# A minibinder against a phage associated protein

The target is a phage associated protein from Pseudomonadota, possibly a single domain of it: MTEKIQPLTKADLEAAVADVEYQRFGETCTVCALVLKSGFVVIGKSACLLPSMFDEEVGRKMAYEDAVNQMWALEGYRAKTNQYADLMLAGG

The starting design is a helical minibinder of 86 residues: SDEKIEKILEKLPEAREEIEELFELAENVENIKELIKEVMHMSIFSPEEKIEKIKSYRDVDEKLLKVIVKLLEKGALEAIIEVLES

Here is the predicted structure of the unmutated complex.
């Protein structure tokens, strides 16, 4: 069997999530906490300008998407850090 | 409908060009209502960040997004949604 190298996808990032929690702050802000399987927590947020604009489902969706979008940079950092650590152990 | 579009134009004369462009770029009314509501929940992001973040999870014409962001900056989106949902 040959394992194929696949590009990192949004679905791959979402697979790292163990739990999703939401909290409304004030009348216009939604916070989403992605609790990763590692125990790390990623926070996303959304807000509308006026209370009359607020829609709970939309606010949750946008906070979730914000949190997932931030995982791209975190994944890049993790991969580079692990690669460096592996090189130090191998060379060391 | 055409009647709702005319009502929007009457309520928002300062944004006539942007509203006309919005409906020229939109495939239909229901498709843009969801997108407008999503943009309305991004008040904490810059215009460029709004466009970039939406494109990260939605296949959408950037020209349409730019028009929606312009309408947000003019304070027009809430009135547009109210008429579309009436």
């Amino acid at each position: 069997m040959t394992e194929k190298i696949q590009p990192l996808t949004k679905a791959d990032l979402e697979a790292a999530v163990a739990d999703v929690e939401y909290q409304r702050f004030g009348e216009t802000c939604t916070v989403c906490a992605l609790v990763l399987k590692s125990g790390f927590v990623v926070i996303g947020k959304s807000a509308c300008l006026l209370p009359s604009m607020f829609d709970e489902e939309v606010g949750r969706k946008m906070a979730y998407e914000d949190a997932v979008n931030q995982m791209w940079a975190l994944e890049g950092y993790r991969a580079k850090t692990n690669q460096y650590a592996d090189l130090m152990l191998a060379g060391g | 409908s055409d009647e709702k579009i005319e009502k929007i134009l009457e309520k928002l004369p300062e944004a006539r060009e942007e509203i006309e462009e919005l409906f020229e770029l939109a495939e239909n009314v229901e498709n843009i209502k969801e997108l407008i509501k999503e943009v309305m929940h991004m008040s904490i992001f810059s215009p460029e960040e709004k466009i970039e973040k939406i494109k990260s999870y939605r296949d959408v014409d950037e020209k349409l997004l730019k028009v929606i962001v312009k309408l947000l900056e003019k304070g027009a989106l809430e009135a547009i949604i109210e008429v579309l949902e009436s």

The site on the target has three parts. A strand carries Lys45 to Ala47. A stretch of loop runs from Cys48 to Asp55, interrupted by a helical turn at Ser52 and Met53. A helix then presents Val58, Gly59, Lys61, Met62, Glu65 and Asp66.

The binder meets this surface mainly with helix 3, the loop after it, and helix 4. Each mutant is made from the current lead, meaning the best design so far, and is compared with it. All structures and binding effects described here are computed, with no measurement behind them.

## Helix 3 and the loop that follows

His41Ile: a far worse binder, by prediction. In the starting design, binder His41 lies against target Cys48, Phe54, Asp55, Val58, Gly59 and Met62. Its backbone pairs with that of target Ala47, and it also hydrogen bonds to the backbone of Asp55. Isoleucine is branched and has no polar side-chain atoms, so it probably cannot reproduce this fit. The mutant has no reliable modelled placement on the target.

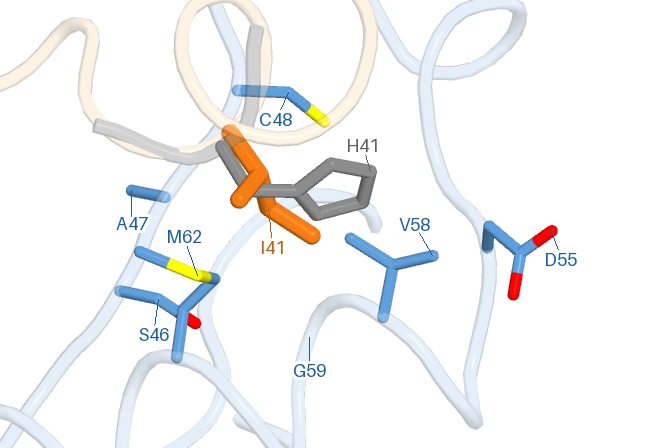
His41Ile among target residues including Ala47, Asp55, Val58 and Met62, with the old side chain gray, the new one orange and the target blue. Only one of the repeated predictions is pictured each time, with dashes for its possible hydrogen bonds; the text counts only contacts that most of the models share.

The combination of Met40Phe, His41Leu and Ser43Asp is predicted to be highly detrimental to binding. In the current lead, Met40 rests on target Met53, while Ser43 hydrogen bonds to target Ala47 and touches Cys48 and Leu49. No trustworthy complex emerges for the mutant. Losing the histidine may be explanation enough, but the three effects cannot be separated.

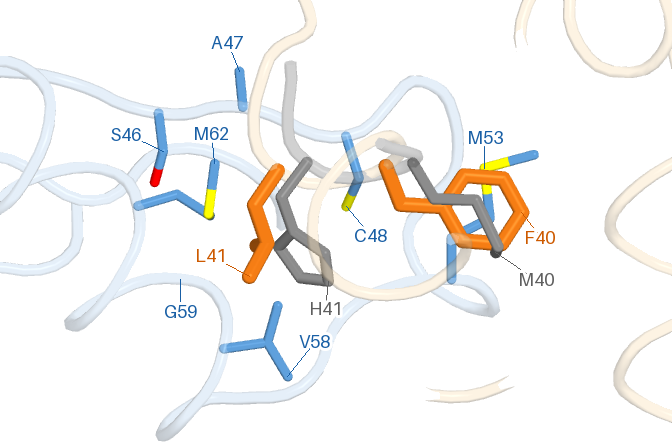
His41Leu and Met40Phe, laid onto the earlier design's pose, near target Cys48, Met53, Val58 and Met62.

For Glu38His with Ser43Asp and Tyr57Phe, predicted binding is down. Binder Glu38 normally forms a salt bridge with target Lys61, and Tyr57 lies on target Met62 and Glu65. The mutant gives up that acidic group and the tyrosine hydroxyl, and puts a charge where Ser43 meets the target strand. Its bound position is uncertain, and any of these changes could contribute.

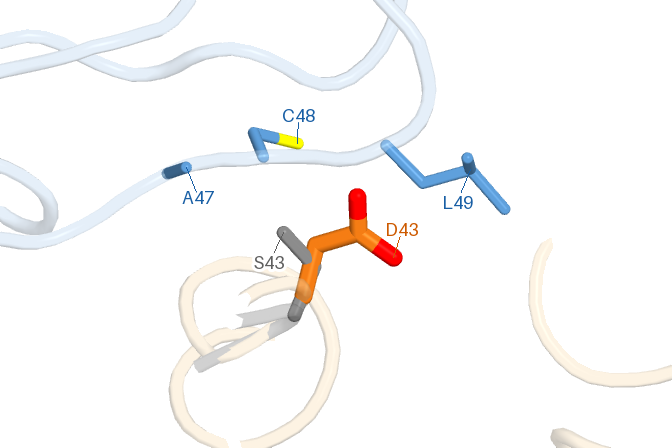
Ser43Asp beside target Ala47, Cys48 and Leu49.

## Along the target helix and its adjoining loop

Carrying Arg58Leu, the binder is expected to be impaired in binding. Binder Arg58 sits in a loop close to target Lys61, so removing its positive charge might seem to relieve a repulsion. Yet the mutant cannot be placed with confidence, and the contacts do not explain the loss.

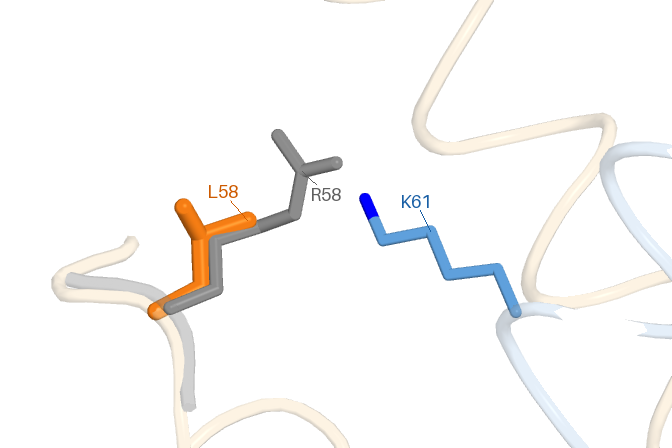
Arg58Leu near target Lys61.

The Lys37Trp mutant's modelled grip on the target is about as tight as before. Lys37, on binder helix 3, leans on target Val58, and tryptophan keeps that contact while also reaching Asp55. The added contact brings no evident gain, so the current lead keeps its lysine.

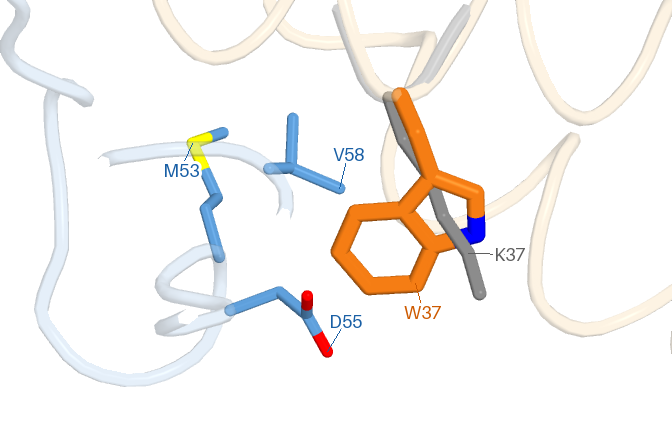
Lys37Trp with target Met53, Asp55 and Val58.

The mutant combining His41Phe, Ile44Pro and Phe45Glu is predicted to bind less strongly than the current lead. In the binder's loop, Ile44 rests against target Lys45, and Phe45 only grazes target Lys45 and Asp66. Phenylalanine at 41 retains a ring but lacks histidine's hydrogen-bonding nitrogens, and proline may distort the loop. Without a dependable complex, both remain conjectures.

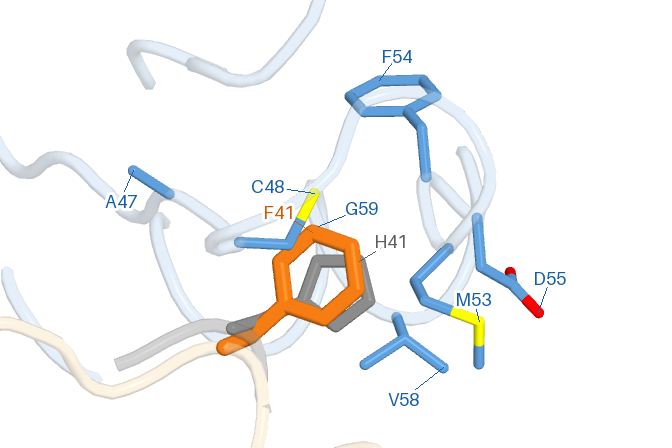
His41Phe among target residues including Cys48, Phe54, Asp55 and Val58.

Met40Ile: essentially no change in computed binding. Isoleucine touches target Met53 as methionine does. Binder Ile44 gains contact with target Ser46 and Ala47, while binder Met42 and Ser43 each lose a hydrogen bond to Ala47, and Glu78 no longer nestles against target Ser52. These shifts may offset one another, and the mutation is not kept.

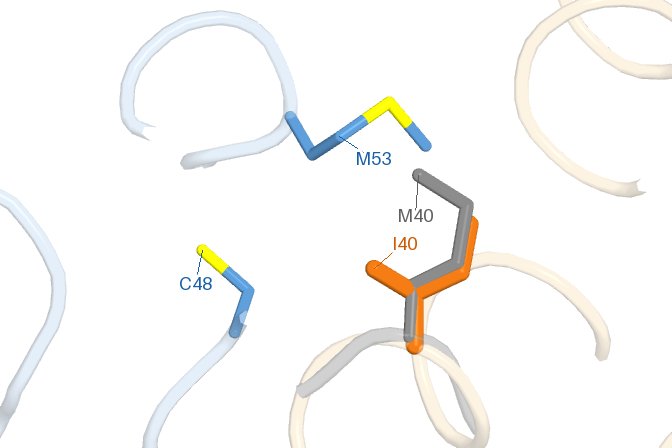
Met40Ile next to target Cys48 and Met53.

Lys37His, Met40Val and Tyr57Lys together are likely, by computation, to be detrimental to binding. The original residues touch target Val58, Met53, and the Met62 and Glu65 pair, respectively, while the mutant's contacts cannot be established. Since positions 37 and 40 each tolerate another substitution, loss of the tyrosine ring is a reasonable suspect, though no mutant isolates it.

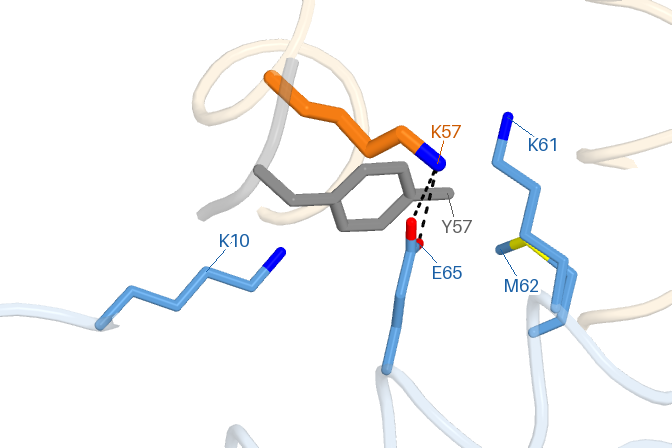
Tyr57Lys with target Lys10, Lys61, Met62 and Glu65.

## The target strand and its surroundings

For Met42Leu with Ile44Ser and Leu72Phe, predicted binding is up. Leu42 keeps methionine's contact with target Met62 but loses the backbone hydrogen bond to Ala47. The small Ser44 only brushes the target strand, and binder Phe45 now settles against target Lys45. On helix 5, where Leu72 has no steady contact, Phe72 reaches target Leu49. Binder Glu78 loses its packing against target Ser52.

The new hydrophobic contact at Leu49 is an attractive explanation, but the credit belongs to the set. All three mutations pass into the current lead.

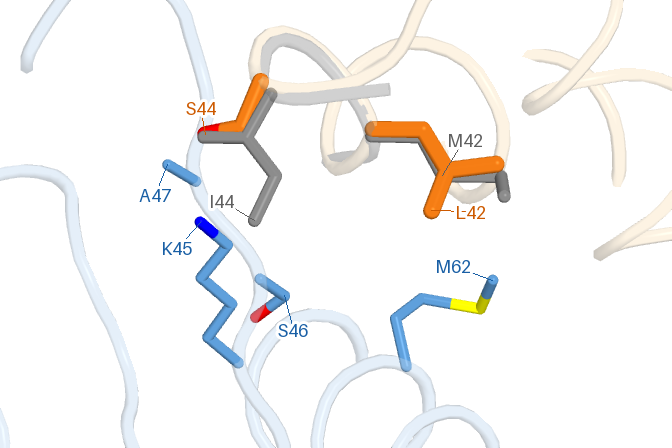
Met42Leu and Ile44Ser with target Lys45, Ser46, Ala47 and Met62.

Carrying Ser43Lys, the binder is impaired in modelled binding. Lysine preserves the backbone pairing with target Ala47 and the contacts with Cys48 and Leu49, but loses serine's additional hydrogen bond to the Ala47 backbone. A small hydroxyl seems better suited to this spot. The same bond disappears without net cost in the Met40Ile mutant, so lysine's bulk or charge may matter too. Serine stays.

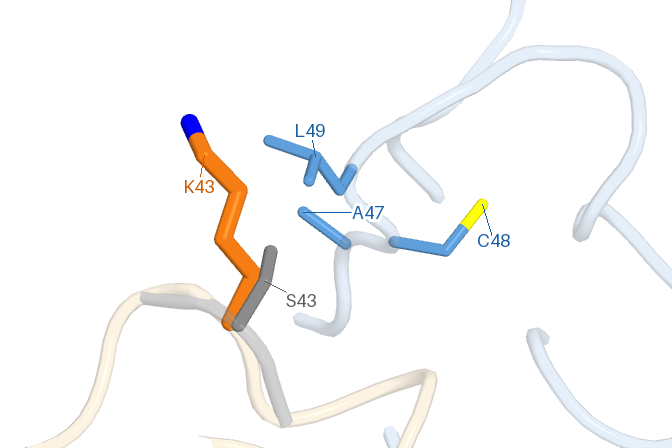
Ser43Lys beside target Ala47, Cys48 and Leu49.

## Binder helices 2 and 6

The Ile19Val mutant's predicted hold on the target is much the same as before. Position 19 lies on binder helix 2, and neither residue makes steady contact with the target. Shortening this side chain by one carbon appears harmless, and the current lead remains as it is.

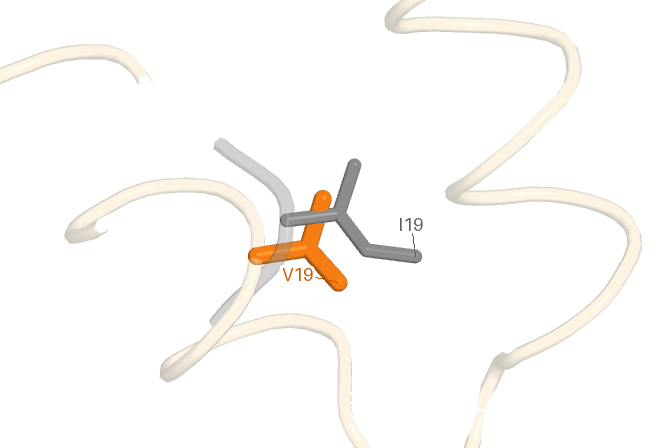
Ile19Val, with no target residue close enough to be drawn.

The Glu78Tyr mutant is computed to bind about as strongly as the current lead. Glu78, on binder helix 6, hydrogen bonds to target Ser52 and at this stage touches Met53. Tyrosine lies against both but makes no such bond. The exchange of a polar interaction for ring packing seems roughly even, and glutamate is retained.

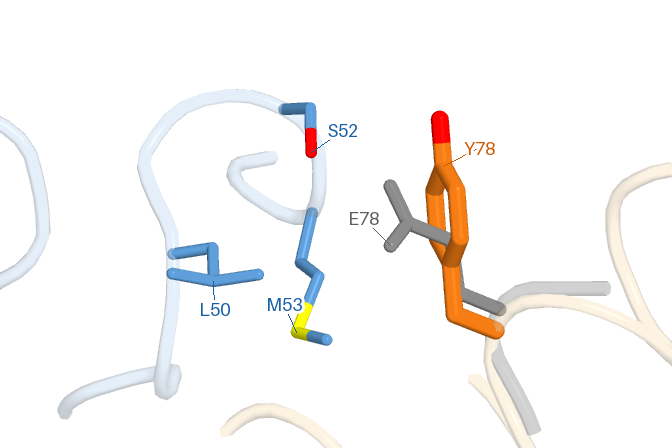
Glu78Tyr near target Leu50, Ser52 and Met53.

## Helix 3 against the target loop

His41Tyr: a much worse binder in the prediction. Histidine still occupies its niche between the target's loop and helix in the current lead, bonded to the backbones of Ala47 and Asp55, whereas the mutant finds no convincing placement. Tyrosine is aromatic and can hydrogen bond, but it is longer and holds its polar group elsewhere. Together with the other replacements, this suggests that the niche selects for both size and bonding geometry.

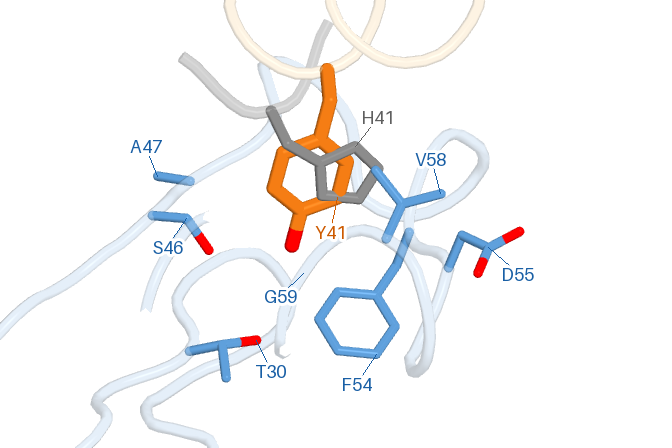
His41Tyr among target residues including Thr30, Ala47, Phe54, Asp55 and Val58.

Met40Asp is predicted to be beneficial for binding. Methionine touches only target Met53. Aspartate keeps that contact, adds Cys48, and hydrogen bonds to the backbone of Leu49. Binder Ser43 trades its packing against target Cys48 for a hydrogen bond to that residue's backbone, and on helix 6, Glu78 reaches target Leu50 and Ile81 reaches target Met53.

Loops often expose backbone NH groups, for which a short carboxylate is a good partner. That may be why aspartate helps where nonpolar isoleucine makes no difference. Asp40 joins the current lead.

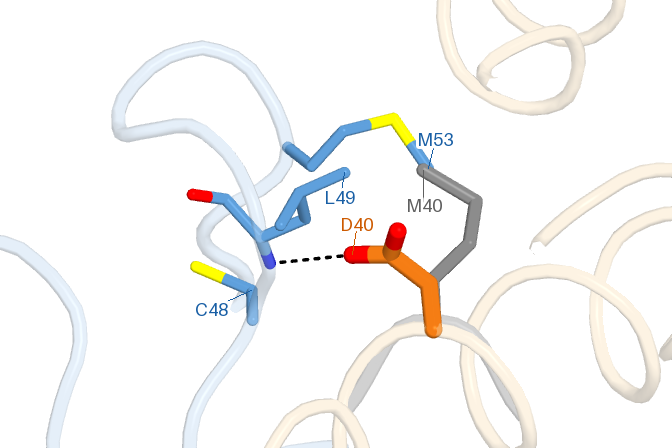
Met40Asp with target Cys48, Leu49 and Met53.

## Helix 4 against the target helix

For Lys53Leu, computed binding is up. Binder Lys53 forms a salt bridge with target Asp66. Leucine gives this up and lies against target Glu65, Asp66 and Asn69, while binder Phe45 also gains contact with Asp66. An exposed salt bridge is often worth little because water competes for both charges, and even polar residues offer carbon atoms to pack against. Closer packing plausibly outweighs the lost bridge, and Leu53 is carried forward.

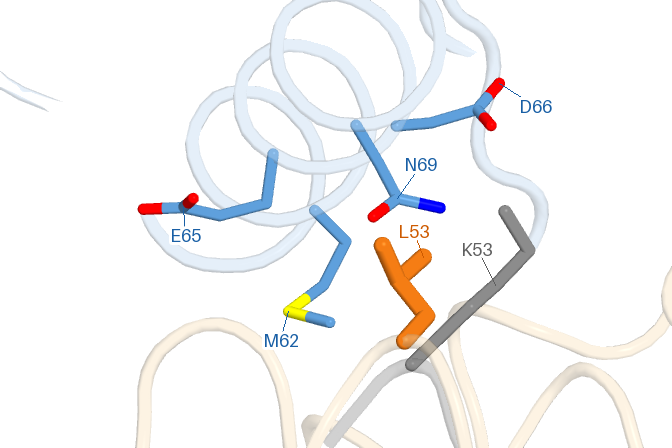
Lys53Leu facing target Met62, Glu65, Asp66 and Asn69.

## Helices 6 and 3 across the site

Carrying Glu78Asp, the binder is essentially unchanged in predicted binding. The shorter acid still touches target Leu50 and Met53 but loses the hydrogen bond to Ser52, and binder Glu38 gains packing against target Lys61. As with tyrosine here, the Ser52 bond appears dispensable. The mutation is not adopted.

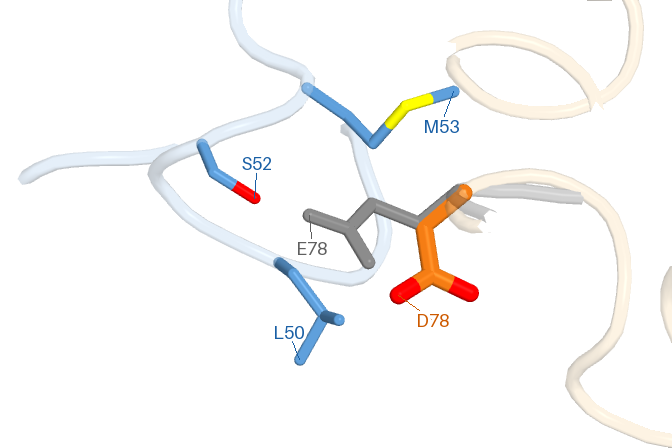
Glu78Asp near target Leu50, Ser52 and Met53.

With Glu38Asn, His41Tyr and Leu77Val, the mutant's modelled grip is far looser than before. In the current lead, Glu38 pairs with target Lys61, His41 fills its niche, and Leu77 only skims target Met53. The mutant's bound arrangement is unresolved. His41Tyr alone causes a large predicted loss, so it probably suffices here, leaving the effects of the other two mutations unknown.

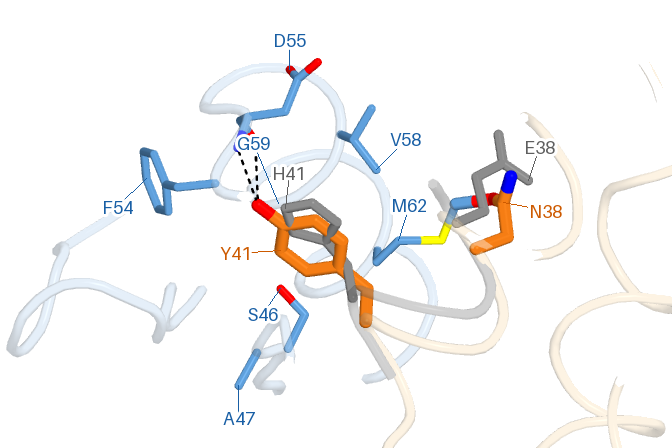
His41Tyr and Glu38Asn with target residues including Ala47, Asp55, Val58 and Met62.

## The whole interface

The best design carries Met40Asp, Met42Leu, Ile44Ser, Lys53Leu and Leu72Phe. It is predicted to bind far better than the starting design, and its interface is modelled with confidence.

Its sequence is: SDEKIEKILEKLPEAREEIEELFELAENVENIKELIKEVDHLSSFSPEEKIELIKSYRDVDEKLLKVIVKLFEKGALEAIIEVLES

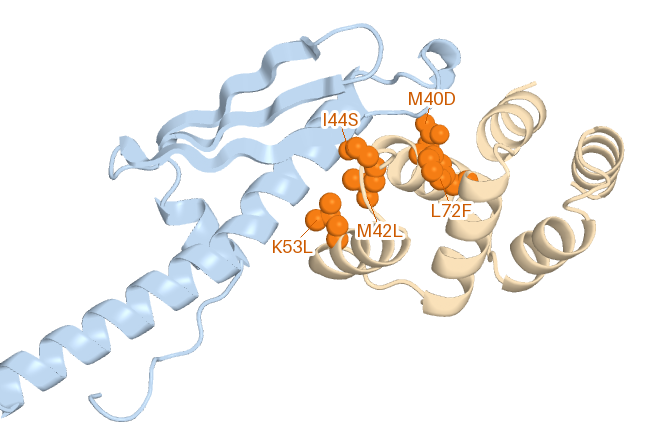
The final complex, with the target pale blue, the binder pale orange, and side chains that differ from the start as orange spheres.

The predictions favor a binder that offers compact polar side chains to the target's backbone. His41 is central, fitting between loop and helix and bonding to target Ala47 and Asp55. Beside it, Asp40 bonds to target Leu49, and Ser43 to target Ala47 and Cys48.

Around this polar center they favor hydrophobic packing, most clearly leucine at binder position 53 against the target helix. Leu42 on target Met62 and Phe72 on target Leu49 are supported only as a set with Ser44. Keeping the acidic Glu38 opposite target Lys61 and the aromatic Tyr57 on target Met62 is prudent, though that evidence comes from combined mutations. Binder positions 19, 37 and 78 tolerate the single substitutions tried.

Above all, the predictions disfavor replacing His41, whether with an aliphatic residue or a larger ring. They also disfavor lysine at binder position 43, possibly aspartate there too, and leucine in place of Arg58, despite the like charge nearby on the target.